A phenylalanine in a loop, just after a lysine and a proline, marks the binding site on this target, a bacterial response regulator. Around it lie nonpolar side chains from the neighbouring helices, bordered by aspartates and lysines.

The target sequence is: MKLILLVEDDPSIQDAMQLIFPEPEYKLLIFSAAEDVLEVNMLIPDVYLIDKQLSGFDGIELCHILKRNERTKAIPVIILSASPNIKELALEFGANDVIEKPFNIQHLKEKVCAALSLRLTH

The starting design is a 91-residue minibinder: MSEEERKKERRFKAMIENRAFFDERHAEAREYKRKNPGEDTSEVIEFYRKAFAEAKEKMAKKYNLGGDEEAMRRHAEFVDILFQLVEEALN

The predicted pose of the binder on its target:
């Protein structure tokens, strides 16, 4: 079972992601706000999926914070974005990949599986 | 209830109805694939593509989403993902 931490405030995308990555193969931890992820938590995921556009917060900023933290910096981060212009910036701040909206499901699965493979080599 | 709250409620109702439509179409697609293993599904996929495109437009109209650019974008994204899950069941 692979643990995915999703940061997304749109209820329809939250629901869709559970359909794309169903139990028992995956377990989705869903947070609507960056602040909730930044609270002290003993649970470390196998991959972060972070929407670039979060209410009151930039998803790339959240990525940067996670990559500076000793407990989370090794965990792959994938940024979800409606704009292709942000890929270079996201990678500069430590994101492992960027996936454009609207999603191609197969492409999304491939990117997540690739990130999970990197996690497993540690 | 504020206008923003009424907009959110209409979008949520559209999401629920789209999900119910998807559940039925997904079950149909899985049954078709199970009964017809190895067959070319291109025409069936095109049937569902049209059905989801029509549902997308119908739900946007029924719940009056058209005046809100962000609501329309999120609605379209959701319906497109739901179609892709049906397509996946047929591949």
């Amino acid at each position: 079972m692979k643990l995915i931490l999703l940061v997304e405030d749109d209820p329809s995308i939250q629901d869709a992601m559970q359909l794309i990555f169903p139990e028992p193969e995956y377990k989705l931890l869903i947070f609507s706000a960056a602040e909730d992820v930044l609270e002290v938590n003993m649970l470390i995921p196998d991959v972060y999926l972070i929407d670039k556009q979060l209410s009151g917060f930039d998803g790339i900023e959240l990525c940067h914070i996670l990559k500076r933290n000793e407990r989370t910096k090794a965990i792959p981060v994938i940024i979800l974005s409606a704009s292709p212009n942000i890929k270079e910036l996201a990678l500069e701040f430590g994101a492992n990949d960027v996936i454009e909206k609207p999603f191609n499901i197969q492409h999304l699965k491939e990117k997540v599986c690739a990130a999970l493979s990197l996690r497993l080599t540690h | 209830m504020s206008e923003e709250e009424r907009k959110k409620e209409r979008r949520f109702k559209a999401m629920i109805e789209n999900r119910a439509f998807f559940d039925e179409r997904h079950a149909e697609a899985r049954e078709y694939k199970r009964k017809n293993p190895g067959e070319d599904t291109s025409e069936v996929i095109e049937f569902y593509r049209k059905a989801f495109a029509e549902a997308k437009e119908k739900m946007a109209k029924k719940y009056n989403l058209g005046g809100d650019e962000e609501a329309m974008r999120r609605h379209a994204e959701f319906v497109d993902i739901l179609f892709q899950l049906v397509e996946e069941a047929l591949n």

The binder meets the target with its first and third helices. On helix 1, R11, M15, R19 and F22 face the target from D10 to L19. On helix 3, F78, I81 and L85 cover a patch that includes the target's A16, I105 and the loop phenylalanine, F103, while R74, E77, Q84 and E88 add polar side chains alongside. Each step makes one replacement in the current lead, the best design so far, and is judged against it. All structures and outcomes here come from computational predictions assessed at the interface, not from measurement.

The first replacement, R11Y on helix 1, is predicted to be helpful. The arginine forms a salt bridge with the target's D10 and a hydrogen bond to its S12, whereas the tyrosine hydrogen-bonds to both. A positive charge therefore seems unnecessary here, and the stiffer ring may hold a polar group in place more effectively. Y11 is carried forward.

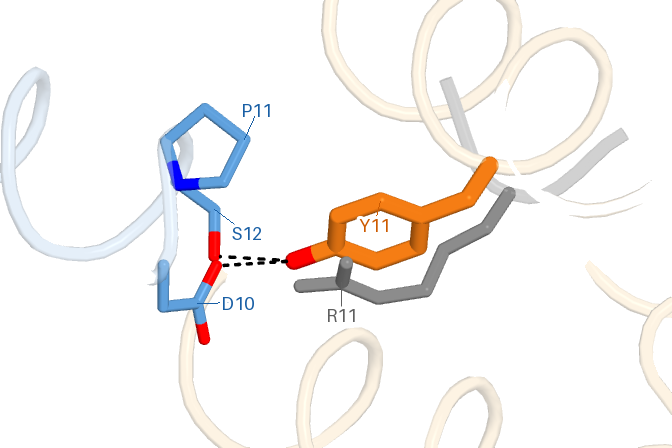
R11Y beside target D10, P11 and S12, with the old side chain in gray, the new one in orange and target residues in blue. Only one of the repeated predictions is pictured each time, with dashes for its possible hydrogen bonds; the description keeps to bonds found in a majority of the models.

Further along helix 1, R19L is predicted to be very harmful. The binder's arginine pairs with target D15 and lies against target L19; with leucine, the binder cannot be placed reliably. Leucine is shorter and uncharged, so it probably cannot serve both the acidic and the nonpolar neighbour. R19 stays.

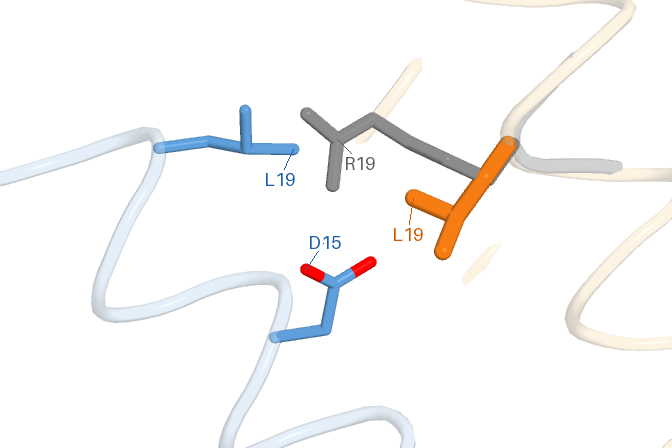
R19L laid onto the earlier design's pose, with target D15 and L19.

On helix 3, E88W is also predicted to be very harmful. The glutamate rests against the target's I105 and forms a salt bridge with its K109, while the variant yields no trustworthy model of the complex. The lost charge, the bulk of the indole ring or both could be responsible, and the current lead keeps E88.

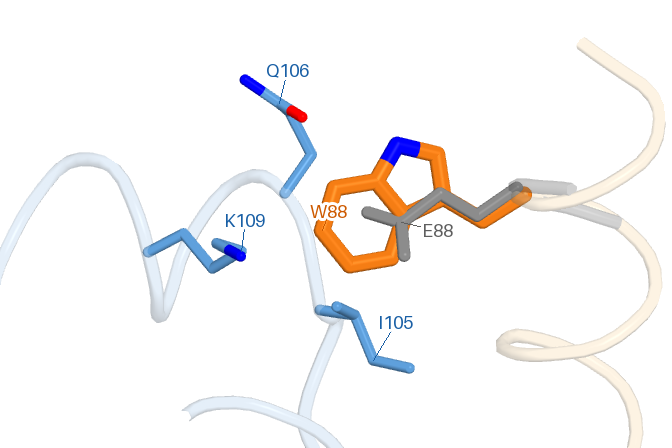
E88W with target I105, Q106 and K109.

One turn earlier, Q84Y is predicted to do severe harm. The glutamine hydrogen-bonds to the target backbone at F103 and I105 and also leans on I105. With tyrosine, the binding arrangement becomes uncertain. An amide can both donate and accept hydrogen bonds, and a long, rigid phenol is unlikely to meet the same backbone groups in the same geometry. Q84 is retained.

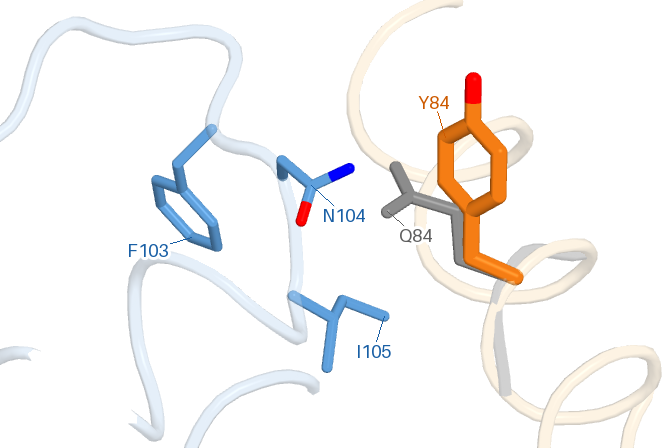
Q84Y with target F103, N104 and I105.

The next step, R74W toward the start of helix 3, is predicted to be harmful and is set aside. The arginine forms salt bridges with the target's D9 and D10, whereas the tryptophan only lies against D10. The lost charge pairing is one possible cause, but this replacement alone cannot separate it from the cost of fitting a large ring beside an acidic loop.

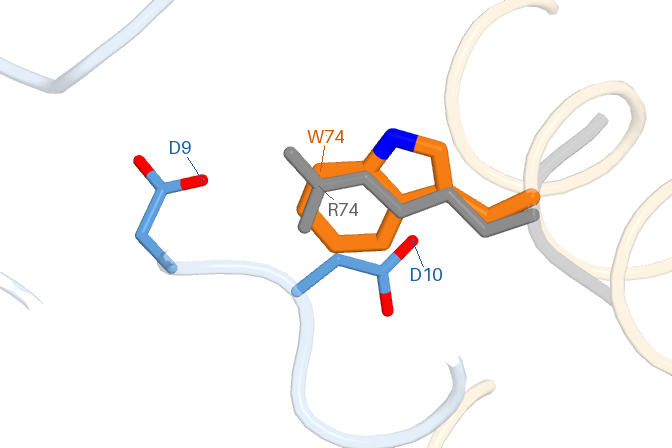
R74W with target D9 and D10.

Reversing a charge on helix 3 with E77R is predicted to be strongly harmful. The glutamate touches the target's P102 in this comparison, and the arginine variant has no dependable position on the target. A long, positive side chain may be poorly suited to a spot so near the target's K101. The current lead is unchanged.

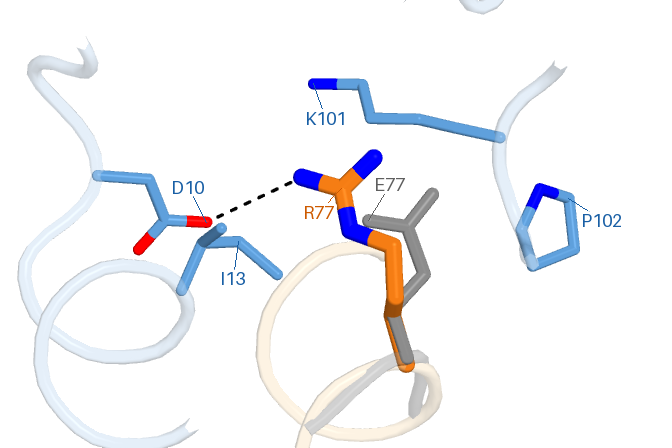
E77R with target D10, I13, K101 and P102.

At the neighbouring position, F78Y is predicted to be very helpful. The tyrosine keeps the phenylalanine's packing against target S12 and A16 and adds a hydrogen bond to target D15. Since the side chains differ only by a hydroxyl, the gain most likely comes from that bond, made by a ring that is already well seated. Y78 joins Y11 in the current lead.

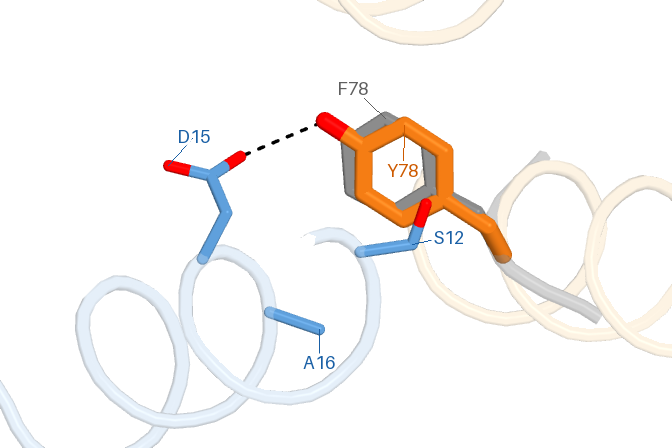
F78Y with target S12, D15 and A16.

Shortening an acidic side chain through E88D is predicted to be harmful. The aspartate still forms the salt bridge with target K109, but the glutamate's contact with target I105 is gone. Charge alone appears insufficient here: the extra methylene probably lets glutamate cover the isoleucine while reaching the lysine. E88 remains.

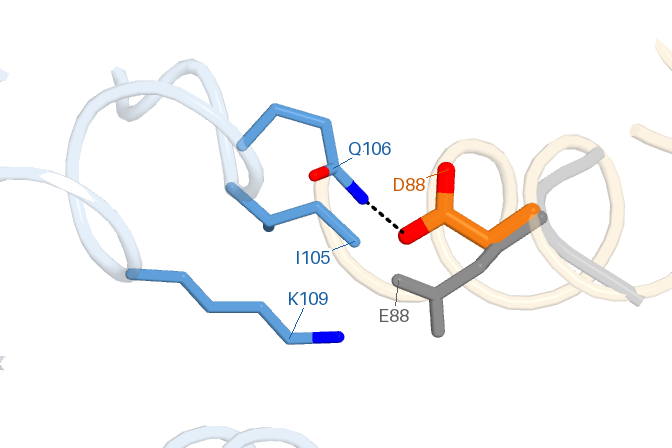
E88D with target I105, Q106 and K109.

The replacement Y78N is predicted to be very harmful. Where the tyrosine covers target S12 and A16 and bonds to D15, the asparagine leaves the binder without a reliable placement. Asparagine can form hydrogen bonds too, but it presumably lacks the reach and the broad packing surface of the ring. The current lead keeps Y78.

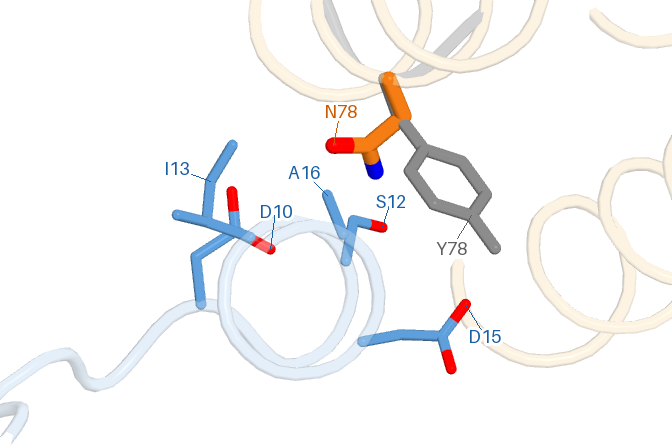
Y78N laid onto the earlier design's pose, with target D10, S12, I13, D15 and A16.

Back on helix 1, the prediction for R19Y is that it is highly harmful. The arginine's salt bridge with target D15 and packing against target L19 give way to a complex too uncertain to interpret. As neither leucine nor tyrosine substitutes, the position seems to need a positive charge on a long, flexible chain, and the arginine is kept.

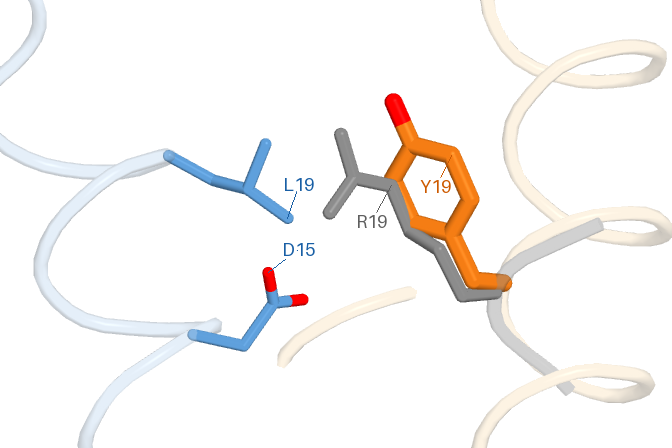
R19Y with target D15 and L19.

R74P is predicted to be harmless, leaving the design about level with the current lead. The proline touches target D10 but gives up the salt bridges to D9 and D10. Elsewhere, binder Y78 gains packing against target D15, and binder L85 loses touch with target I20. Those salt bridges thus look dispensable, which suggests that tryptophan's penalty has more to do with its size or shape. With no gain from the change, R74 stays.

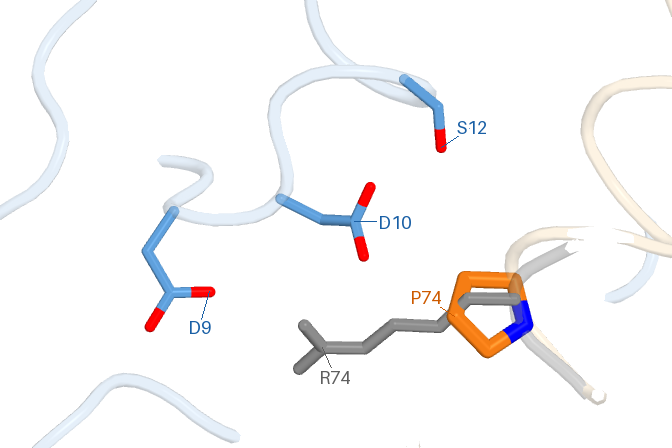
R74P with target D9, D10 and S12.

Enlarging a helix 1 side chain with M15W is predicted to be harmful. The tryptophan keeps the methionine's contacts with target P11 and S12 and extends to D15, while binder E77 gains a salt bridge with target K101. These added contacts do not explain the poorer outcome. The methionine is retained.

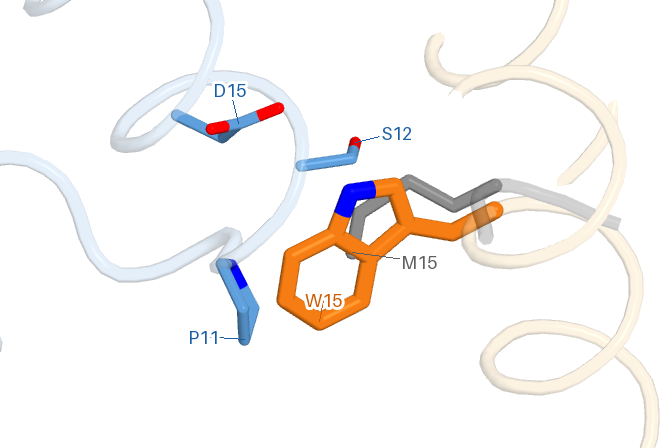
M15W with target P11, S12 and D15.

With Y78T, the predicted effect is very harmful. The threonine still touches target S12, but loses the tyrosine's packing on A16 and its hydrogen bond to D15. New packing between binder Y11 and target S12 does not make up the difference. Together with the phenylalanine and asparagine variants, this suggests that Y78, which stays, needs its ring to fill the space and carry the hydroxyl to the aspartate.

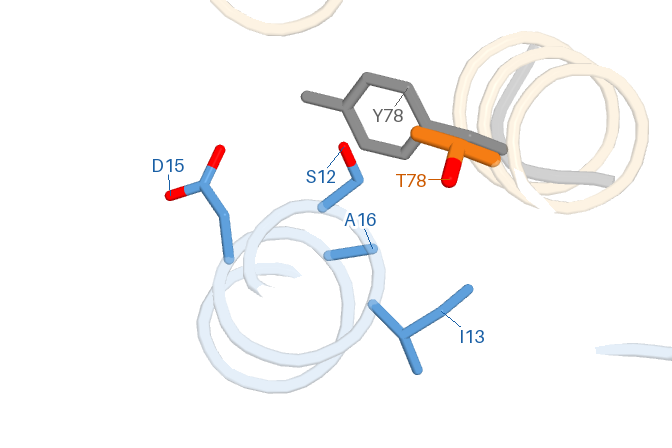
Y78T with target S12, I13, D15 and A16.

Near the end of helix 3, E88V is predicted to be harmful. The glutamate engages target I105 and K109, whereas the valine makes no consistent contact with the target. Binder R73 also comes close to the like charge of target K101. Valine is probably too short to use its nonpolar surface here, and it cannot pair with the lysine, so the glutamate holds its place.

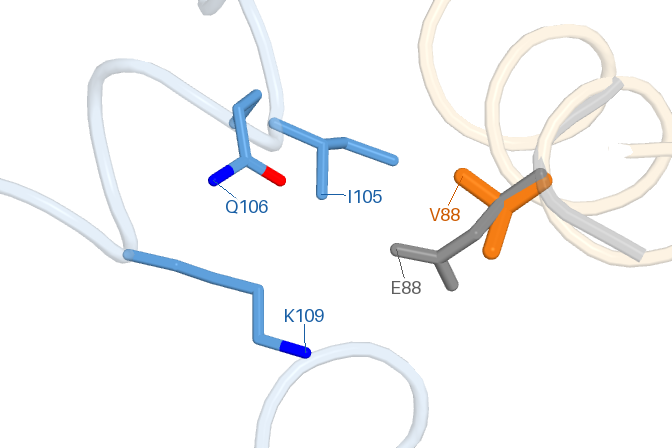
E88V with target I105, Q106 and K109.

Placing an aromatic ring on helix 3 with E77F is predicted to be helpful. In this comparison, the glutamate lies against target I13 and K101, close to the like charge of target D10. The phenylalanine keeps that packing and extends it to the target's P102 and F103, although binder R74 loses its salt bridge with target D9. Better nonpolar coverage and relief of repulsion may both contribute; given the arginine result, simply removing the negative charge seems not to be enough. F77 enters the current lead.

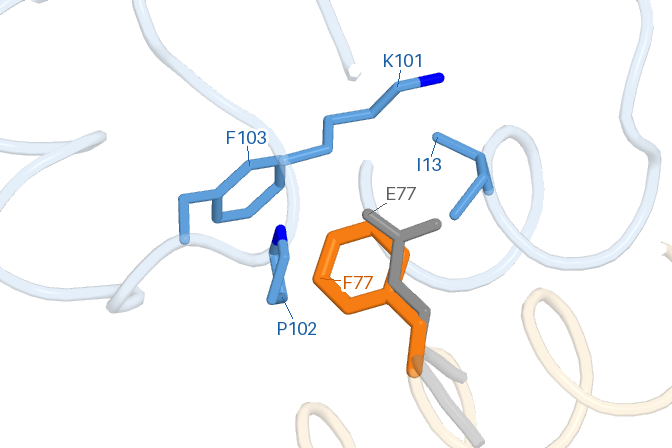
E77F with target I13, K101, P102 and F103.

The conservative replacement L82M, also on helix 3, is predicted to be harmful. The leucine only grazes target L19, and the methionine has no lasting contact with the target. So small a change at the interface hardly explains the result, which may instead reflect packing within the binder. L82 is kept.

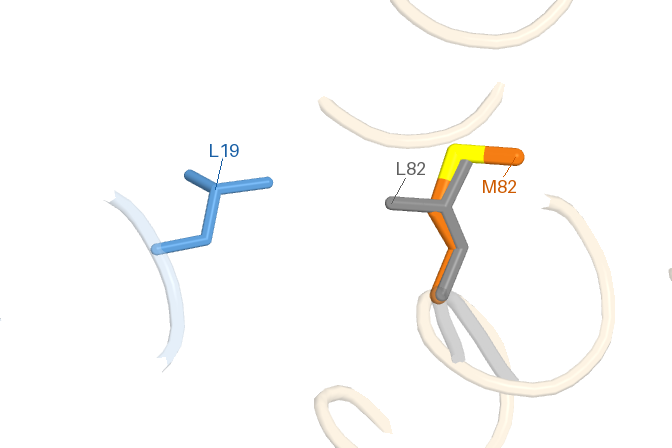
L82M with target L19.

Trimming the adjacent side chain with I81A is predicted to be harmful as well. The isoleucine sits against target A16, I20 and F103, while the alanine only brushes A16 and I105. Binder R74 regains its salt bridge with target D9, but the nonpolar centre of the interface is probably left underfilled. I81 stays.

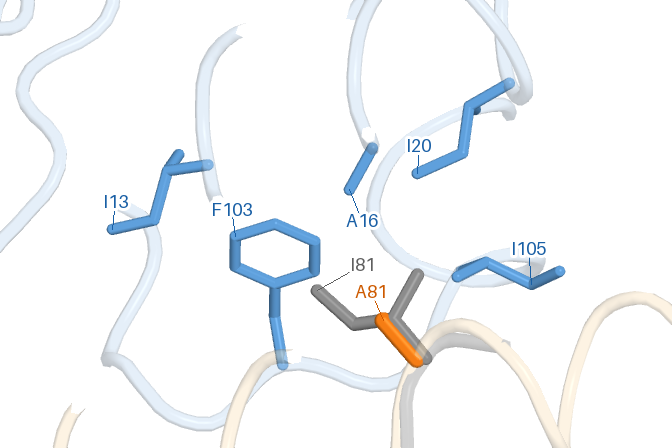
I81A with target I13, A16, I20, F103 and I105.

The best design of the series carries R11Y, E77F and F78Y. It ranks far above the start, and its interface is predicted with confidence.

Its sequence is: MSEEERKKERYFKAMIENRAFFDERHAEAREYKRKNPGEDTSEVIEFYRKAFAEAKEKMAKKYNLGGDEEAMRRHAFYVDILFQLVEEALN

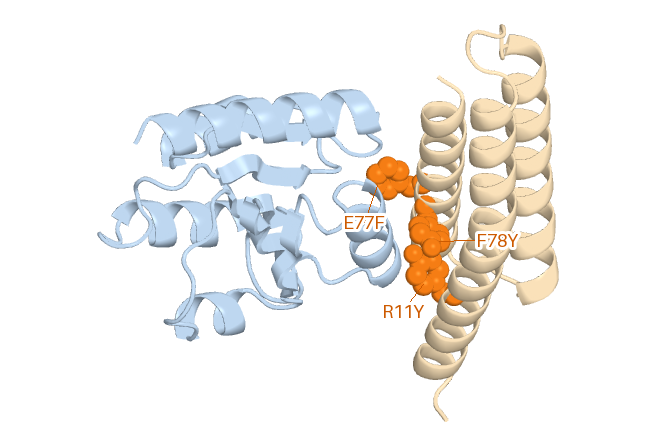
The whole final complex, with the target in pale blue, the binder in pale orange and the side chains that differ from the start as orange spheres.

For this target, the predictions favor a well-filled nonpolar centre surrounded by polar groups with enough reach to meet their partners. In the centre, binder position 81 calls for a substantial aliphatic side chain against target A16, I20 and F103, and position 77 does best with an uncharged ring against target I13 and the K101 to F103 loop. Position 78 favors tyrosine, which both covers target A16 and hydrogen-bonds to target D15. Binder F22 and L85 add packing around target L19, although neither is varied here.

Around that centre, the predictions favor tyrosine at binder position 11 for target D10 and S12, arginine at 19 for target D15 and L19, glutamine at 84 for the target backbone at F103 and I105, and glutamate at 88 for target I105 and K109. Binder position 74 accepts proline as well as arginine, while M15 and L82 are preferred to the alternatives tried. The changes to avoid in the binder are tryptophan at 15, 74 or 88, tyrosine at 84, arginine at 77, leucine or tyrosine at 19, and shorter side chains at 78, 81 or 88.